Minibinder variants against a RimJ/RimL family N-acetyltransferase

The target is a RimJ/RimL family protein N-acetyltransferase from Bacillales.

Target sequence: MSTIELKNGNKAIIRRAVVEDAEQLLTLSQSIIEEGNYMVTSPGELNITVDEEKQWIGEHIDSPGFAIFVAEIDTKIVGFINFQNGSRKNIEHSGSFGMSVEKYTRELGIGQSLIRVLLEWAQNNSLIEKVGLSVFADNHRAIQIYKKFGFEVEGRRKKEIKKSDGQYIDDILMYRFV

Starting binder: DVEELFEELMRGFSPRQRRFFRREQRRYRREFERLDERALEIFRRYGADLAEAKSEEELDRKIRAFLYRYGFR

In silico complex, binder last:
Amino acid sequence: MSTIELKNGNKAIIRRAVVEDAEQLLTLSQSIIEEGNYMVTSPGELNITVDEEKQWIGEHIDSPGFAIFVAEIDTKIVGFINFQNGSRKNIEHSGSFGMSVEKYTRELGIGQSLIRVLLEWAQNNSLIEKVGLSVFADNHRAIQIYKKFGFEVEGRRKKEIKKSDGQYIDDILMYRFV
Amino acid sequence: DVEELFEELMRGFSPRQRRFFRREQRRYRREFERLDERALEIFRRYGADLAEAKSEEELDRKIRAFLYRYGFR
């Protein structure tokens, strides 16, 4: 558990998720989907039950190569980051993460704090040697943030995402060693 | 492989459920192909839940929920 001071002077707690976080994580996930930026899933496309979300959180608690951390301000979850490693012996050293941060707190350093906590966890986990991610090529801010944390591009999936307006977006693969 | 996984999952399905699941498999082909090996192992365990779905709408919902949470971003 880490307490951090945000850019606006407020305090946030970065901690491991618990299954009781399911409703708040669903609410946050649905708000990110409805925003529609840099997301594969279209607004209103999926319904996930609280029990299914608890099961997903439980997989991240029970697997030694998985992790999920939440950021909260005054008990409200405003962001999370989750990591999943490879399932077989010869690829379990490597994994990737996904991250979501509430729209109204993005300028406060929440995402960077979540990345920092995940990387610290990975560095202290003997199973994990490589941390990866994918990001839309037009998400230049996210790419610059990842580069500052030592991530490098290792690949690019061409025309991976077709937007509703018919435009295509490449998906960039980034990684770092820990 | 993915095809062998789907045949294993469908062993408990009625003929109607098998036809619907094959349609969903084709509809979400790219998403299923992007599942890593851990996600495929979890999906294999999920098969009994899929067989218990009470409608085609519920089966589709369960598949979409799984793909959203366990698929690659």

All structures and binding outcomes here are computed, and none is measured.

The first variant swaps binder I to V at position 42, Y to Q at 68, R to N at 69 and R to K at 73. The short version: likely far worse binding than the start. Originally, I42 rests on target E59, Y68 on target I33, T41, L46 and I48, and R69 engages target S29, E53 and W56. The backbone of binder R73 hydrogen-bonds to target S134. The variant has no reliable placement, and no single swap can be blamed.

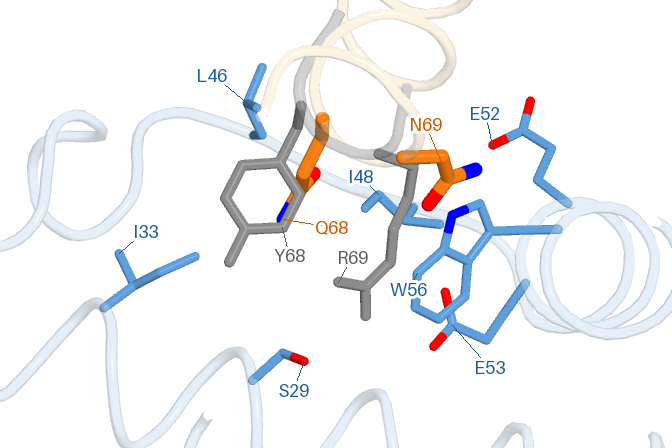
R to N at 69 and Y to Q at 68 near target I33, I48 and W56, with old side chains gray, new ones orange and target residues blue. Only one of the repeated predictions is pictured each time, with dashes for its possible hydrogen bonds; only those that persist from model to model count as bonds in the text.

If the binder takes R to Q at position 64 and Y to R at 68, the complex is predicted to form less readily. R64 only grazes target N47, so the likelier cause is a charge replacing Y68 in a largely nonpolar patch, though the variant's position is uncertain. The start remains the working design.

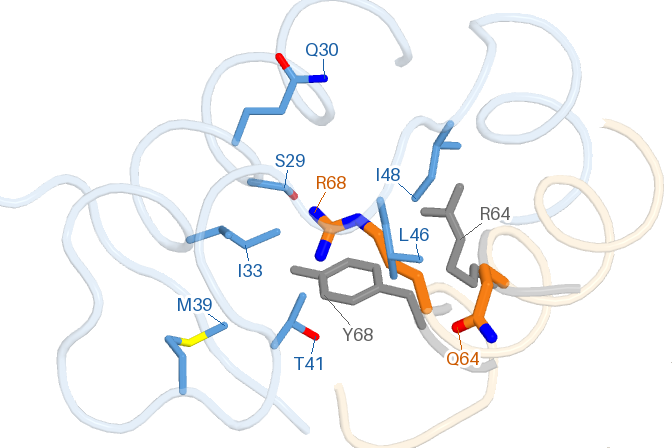
Y to R at 68 and R to Q at 64, with target I33, T41, L46 and I48.

With I to A at position 42 and R to A at 69, the binder is predicted to fall far short of the working design. No dependable pose emerges. Alanine is probably too small to replace the packing of I42 on target E59 or R69 on target W56.

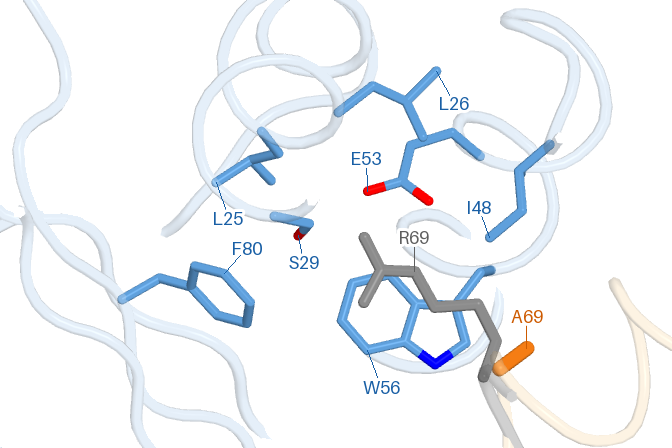
R to A at 69, with target S29, E53 and W56.

Consider A to S at position 53. Predicted affinity is about the same. Neither side chain holds a contact from this binder loop. Binder R30 loses its hydrogen bond to the backbone of target E160, which suggests that bond is dispensable. The swap is not kept.

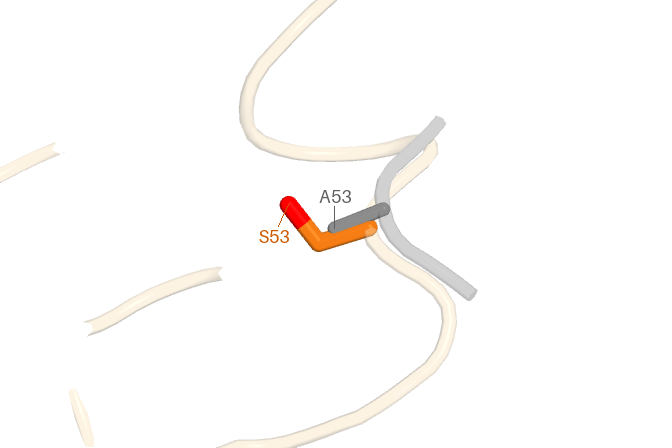
A to S at 53, with no target residue close enough to draw.

When R to Y at position 61 and Y to L at 68 are introduced, modelled binding is greatly weakened. Tyrosine cannot reproduce the salt bridge from R61 to target E52, and leucine offers less packing surface than Y68. Either could matter, but the complex is too uncertain to tell.

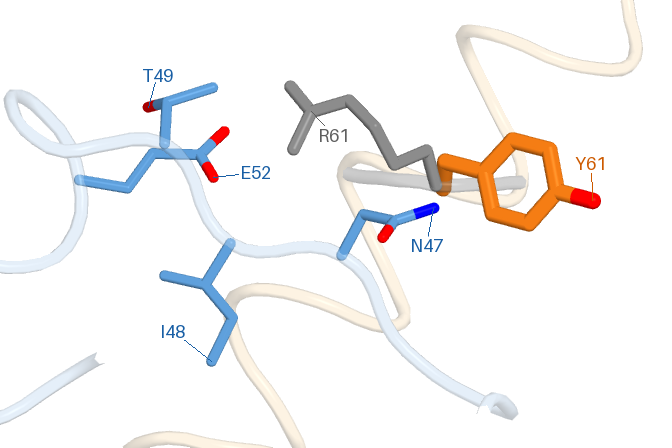
R to Y at 61, with target N47 and E52.

The variant with R to Q at position 34 and Y to W at 70 is expected to bind better. Q34 gives up a salt bridge to target E160 but also escapes the like charge of target R157. The larger ring of W70 keeps target W56 and E59 and reaches F66, while binder Y46 gains a hydrogen bond to target E52. The extra packing plausibly helps, though neither swap is isolated. Both enter the working design.

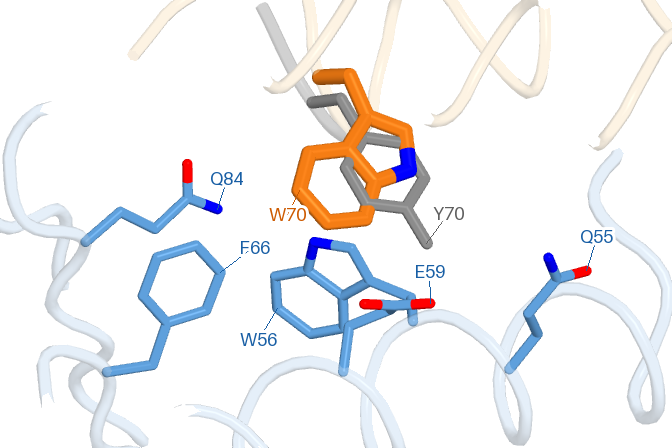
Y to W at 70, with target W56, E59 and F66.

The short version for Y to Q at position 46 and Y to P at 68: likely far worse binding. The swaps remove rings that lie against target E52 and the patch around target I48, and proline probably disrupts the binder's fourth helix. No trustworthy placement remains.

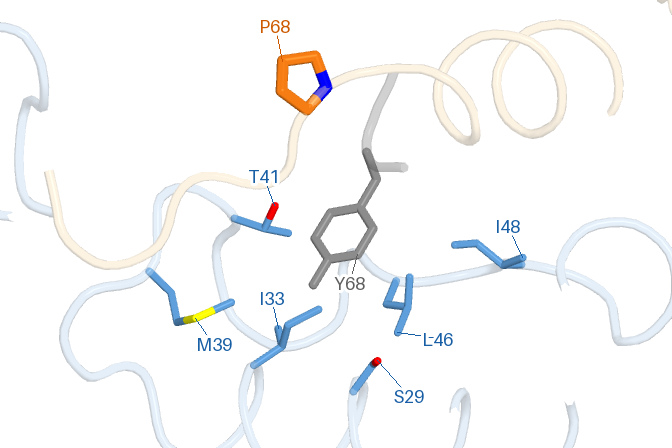
Y to P at 68, with target I33, T41, L46 and I48.

If the binder takes R to T at position 61, K to Y at 62, R to N at 64 and R to T at 73, the complex is predicted to form far less readily. Beforehand, K62 and R64 hardly reach the target, whereas R61 bonds to target N47 and E52, and R73 to target N82. Losing those arginines may cost most, but the new contacts cannot be assigned.

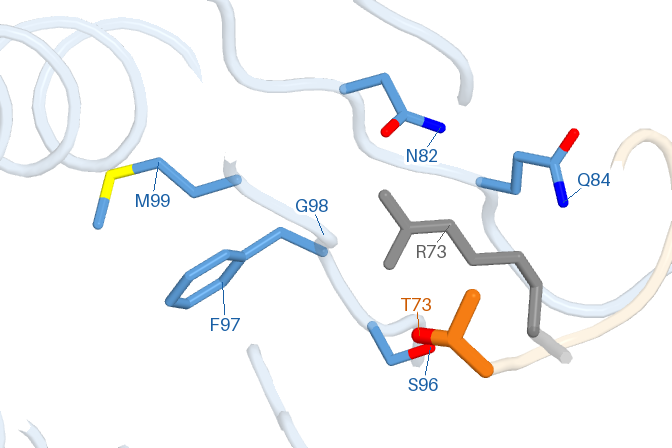
R to T at 73, with target N82 and G98.

Consider D to K at position 49 and R to A at 64. Predicted affinity is lowered. K49 brushes target E52, and A64 settles against target E45, which R64 only skimmed. The binder shifts, breaking the salt bridges from R45 to target E59 and from R61 to target E52. These losses may outweigh the added packing.

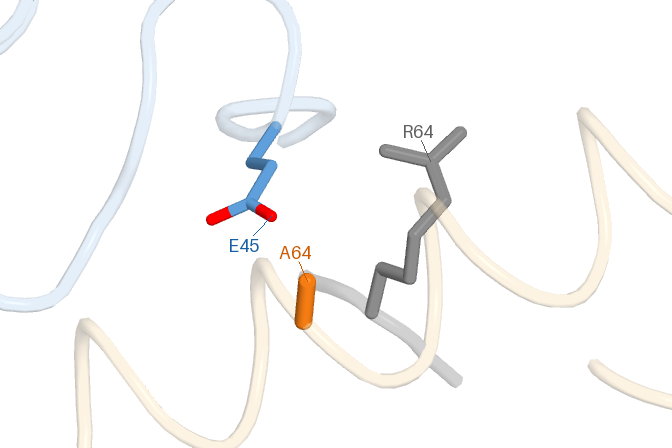
R to A at 64, with target E45.

When R to Y at position 30, Q to R at 34, R to E at 64 and R to V at 69 are introduced, modelled binding is greatly weakened. Binder positions 30 and 34 have no lasting contacts to lose. E64 may repel target E45, and valine may fit poorly where R69 meets target I48 and W56. Without a credible pose, both ideas stay tentative.

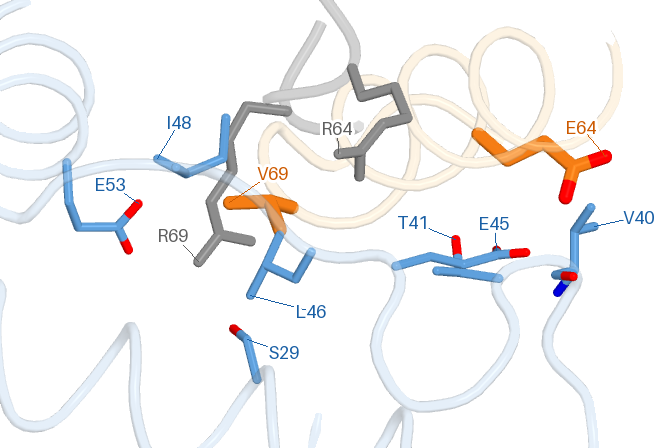
R to V at 69 and R to E at 64, with target E45, I48 and E53.

With Y to I at position 68, the binder is predicted to underperform the working design. Isoleucine retains target L46 and I48 but loses I33 and T41. This lone swap suggests that being nonpolar is not enough, and that spanning the patch takes the reach of tyrosine.

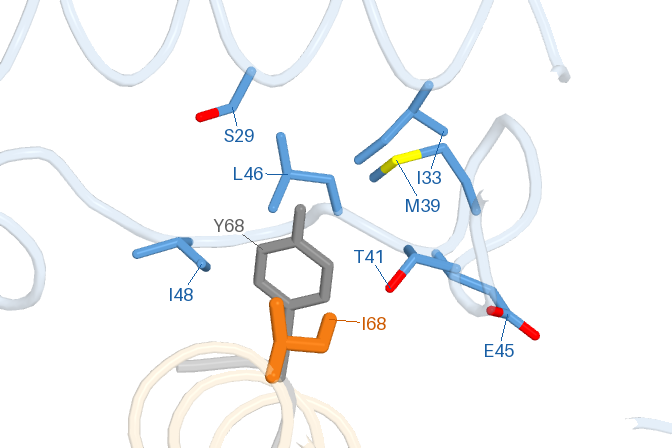
Y to I at 68, with target I33, T41, L46 and I48.

The variant with R to L at position 69 is expected to bind far better. Leucine keeps the packing on target I48 and W56 and the backbone hydrogen bond to W56, and adds packing on target E52. Binder R73 takes over the polar contacts with target S29 and E53. The gain may come from this division of labour, with a compact nonpolar residue packing while another arginine supplies the charge. L69 joins the working design.

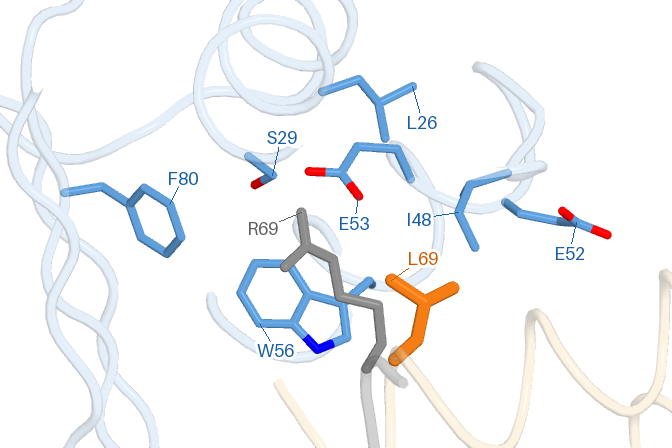
R to L at 69, with target I48, E52, E53 and W56.

The short version for E to A at position 4, E to N at 24, Q to R at 34 and Y to R at 46: likely better binding. Positions 4 and 24 make no stable target contact, and 34 only brushes target E160 either way. R46 hydrogen-bonds to and lies against target Q55, which Y46 merely grazed. That contact may help, as may a more positive binder facing acidic residues, but the effects cannot be separated. All four swaps carry forward.

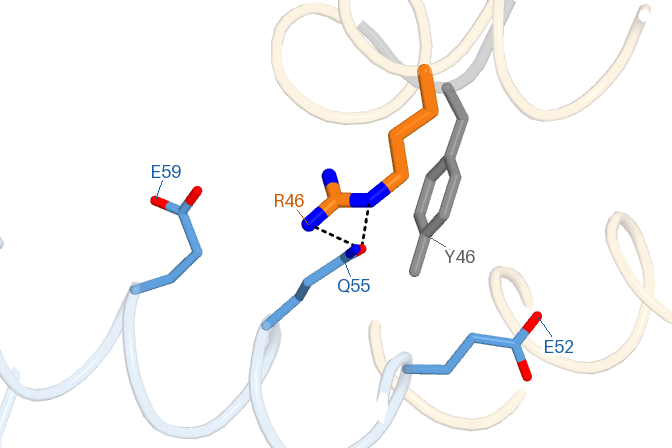
Y to R at 46, with target E52, Q55 and E59.

If the binder takes R to K at position 34, E to R at 37, L to Y at 69 and F to V at 72, the complex is predicted to form far less readily. Reversing the charge at 37 removes a salt bridge to target R88, and V72 loses the contact with target V40. Y69 adds a hydrogen bond to target E53, but binder Y68 slips off target I33 and T41, and binder R73 lets go of target S29. The bulkier Y69 may displace its neighbours, though any of these losses could contribute.

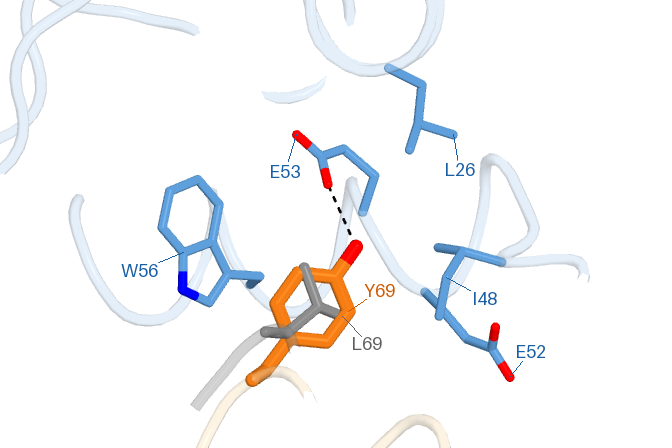
L to Y at 69, with target I48, E53 and W56.

Consider R to A at position 46 and L to I at 69. Predicted affinity is sharply lowered. A46 loses target Q55, while I69 keeps the same partners as leucine. The lost hydrogen bond may matter, or beta-branched isoleucine may suit the helix less well. The contacts alone do not explain so large a drop.

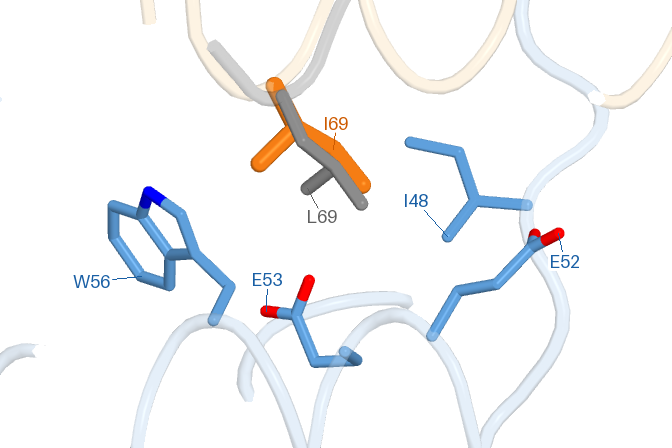
L to I at 69, with target I48, E52 and W56.

The best design overall carries A4, N24, R46, L69 and W70, with R34 restored. It is predicted to bind far better than the start, through a confidently modelled interface.

Final binder: DVEALFEELMRGFSPRQRRFFRRNQRRYRREFERLDERALEIFRRRGADLAEAKSEEELDRKIRAFLYLWGFR

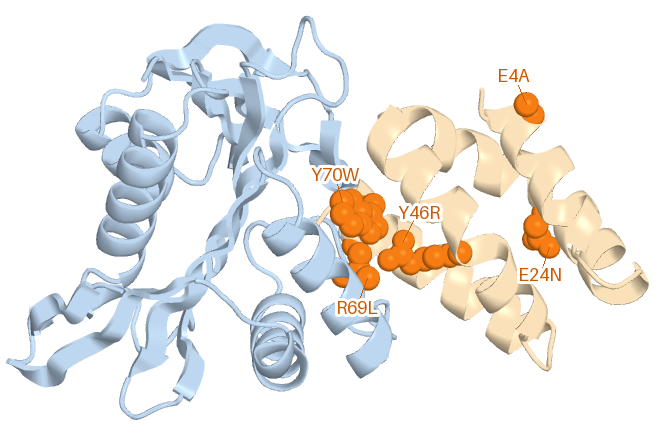
The final complex, with the target pale blue, the binder pale orange and side chains that differ from the start as orange spheres.

The predictions favor a nonpolar centre on the binder's fourth helix: tyrosine at 68 spanning target I33, T41, L46 and I48, leucine at 69 against target I48 and W56, and tryptophan at 70 reaching target W56 and F66. Single swaps support the choices at 68 and 69, while W70 and the nearby F72, which covers target V40, rest on grouped swaps.

Around that centre, the favored design pairs binder R45, R61 and R73 with target E59, E52 and E53, respectively, and binder E37 with target R88. Binder R46 hydrogen-bonds to target Q55, and binder R38 to target N85 and G86. The predictions argue against smaller, charged or helix-breaking residues at 68. With less certainty, because the swaps come in groups, they also disfavor small, beta-branched or aromatic residues at 69 and removal of the surrounding salt bridges.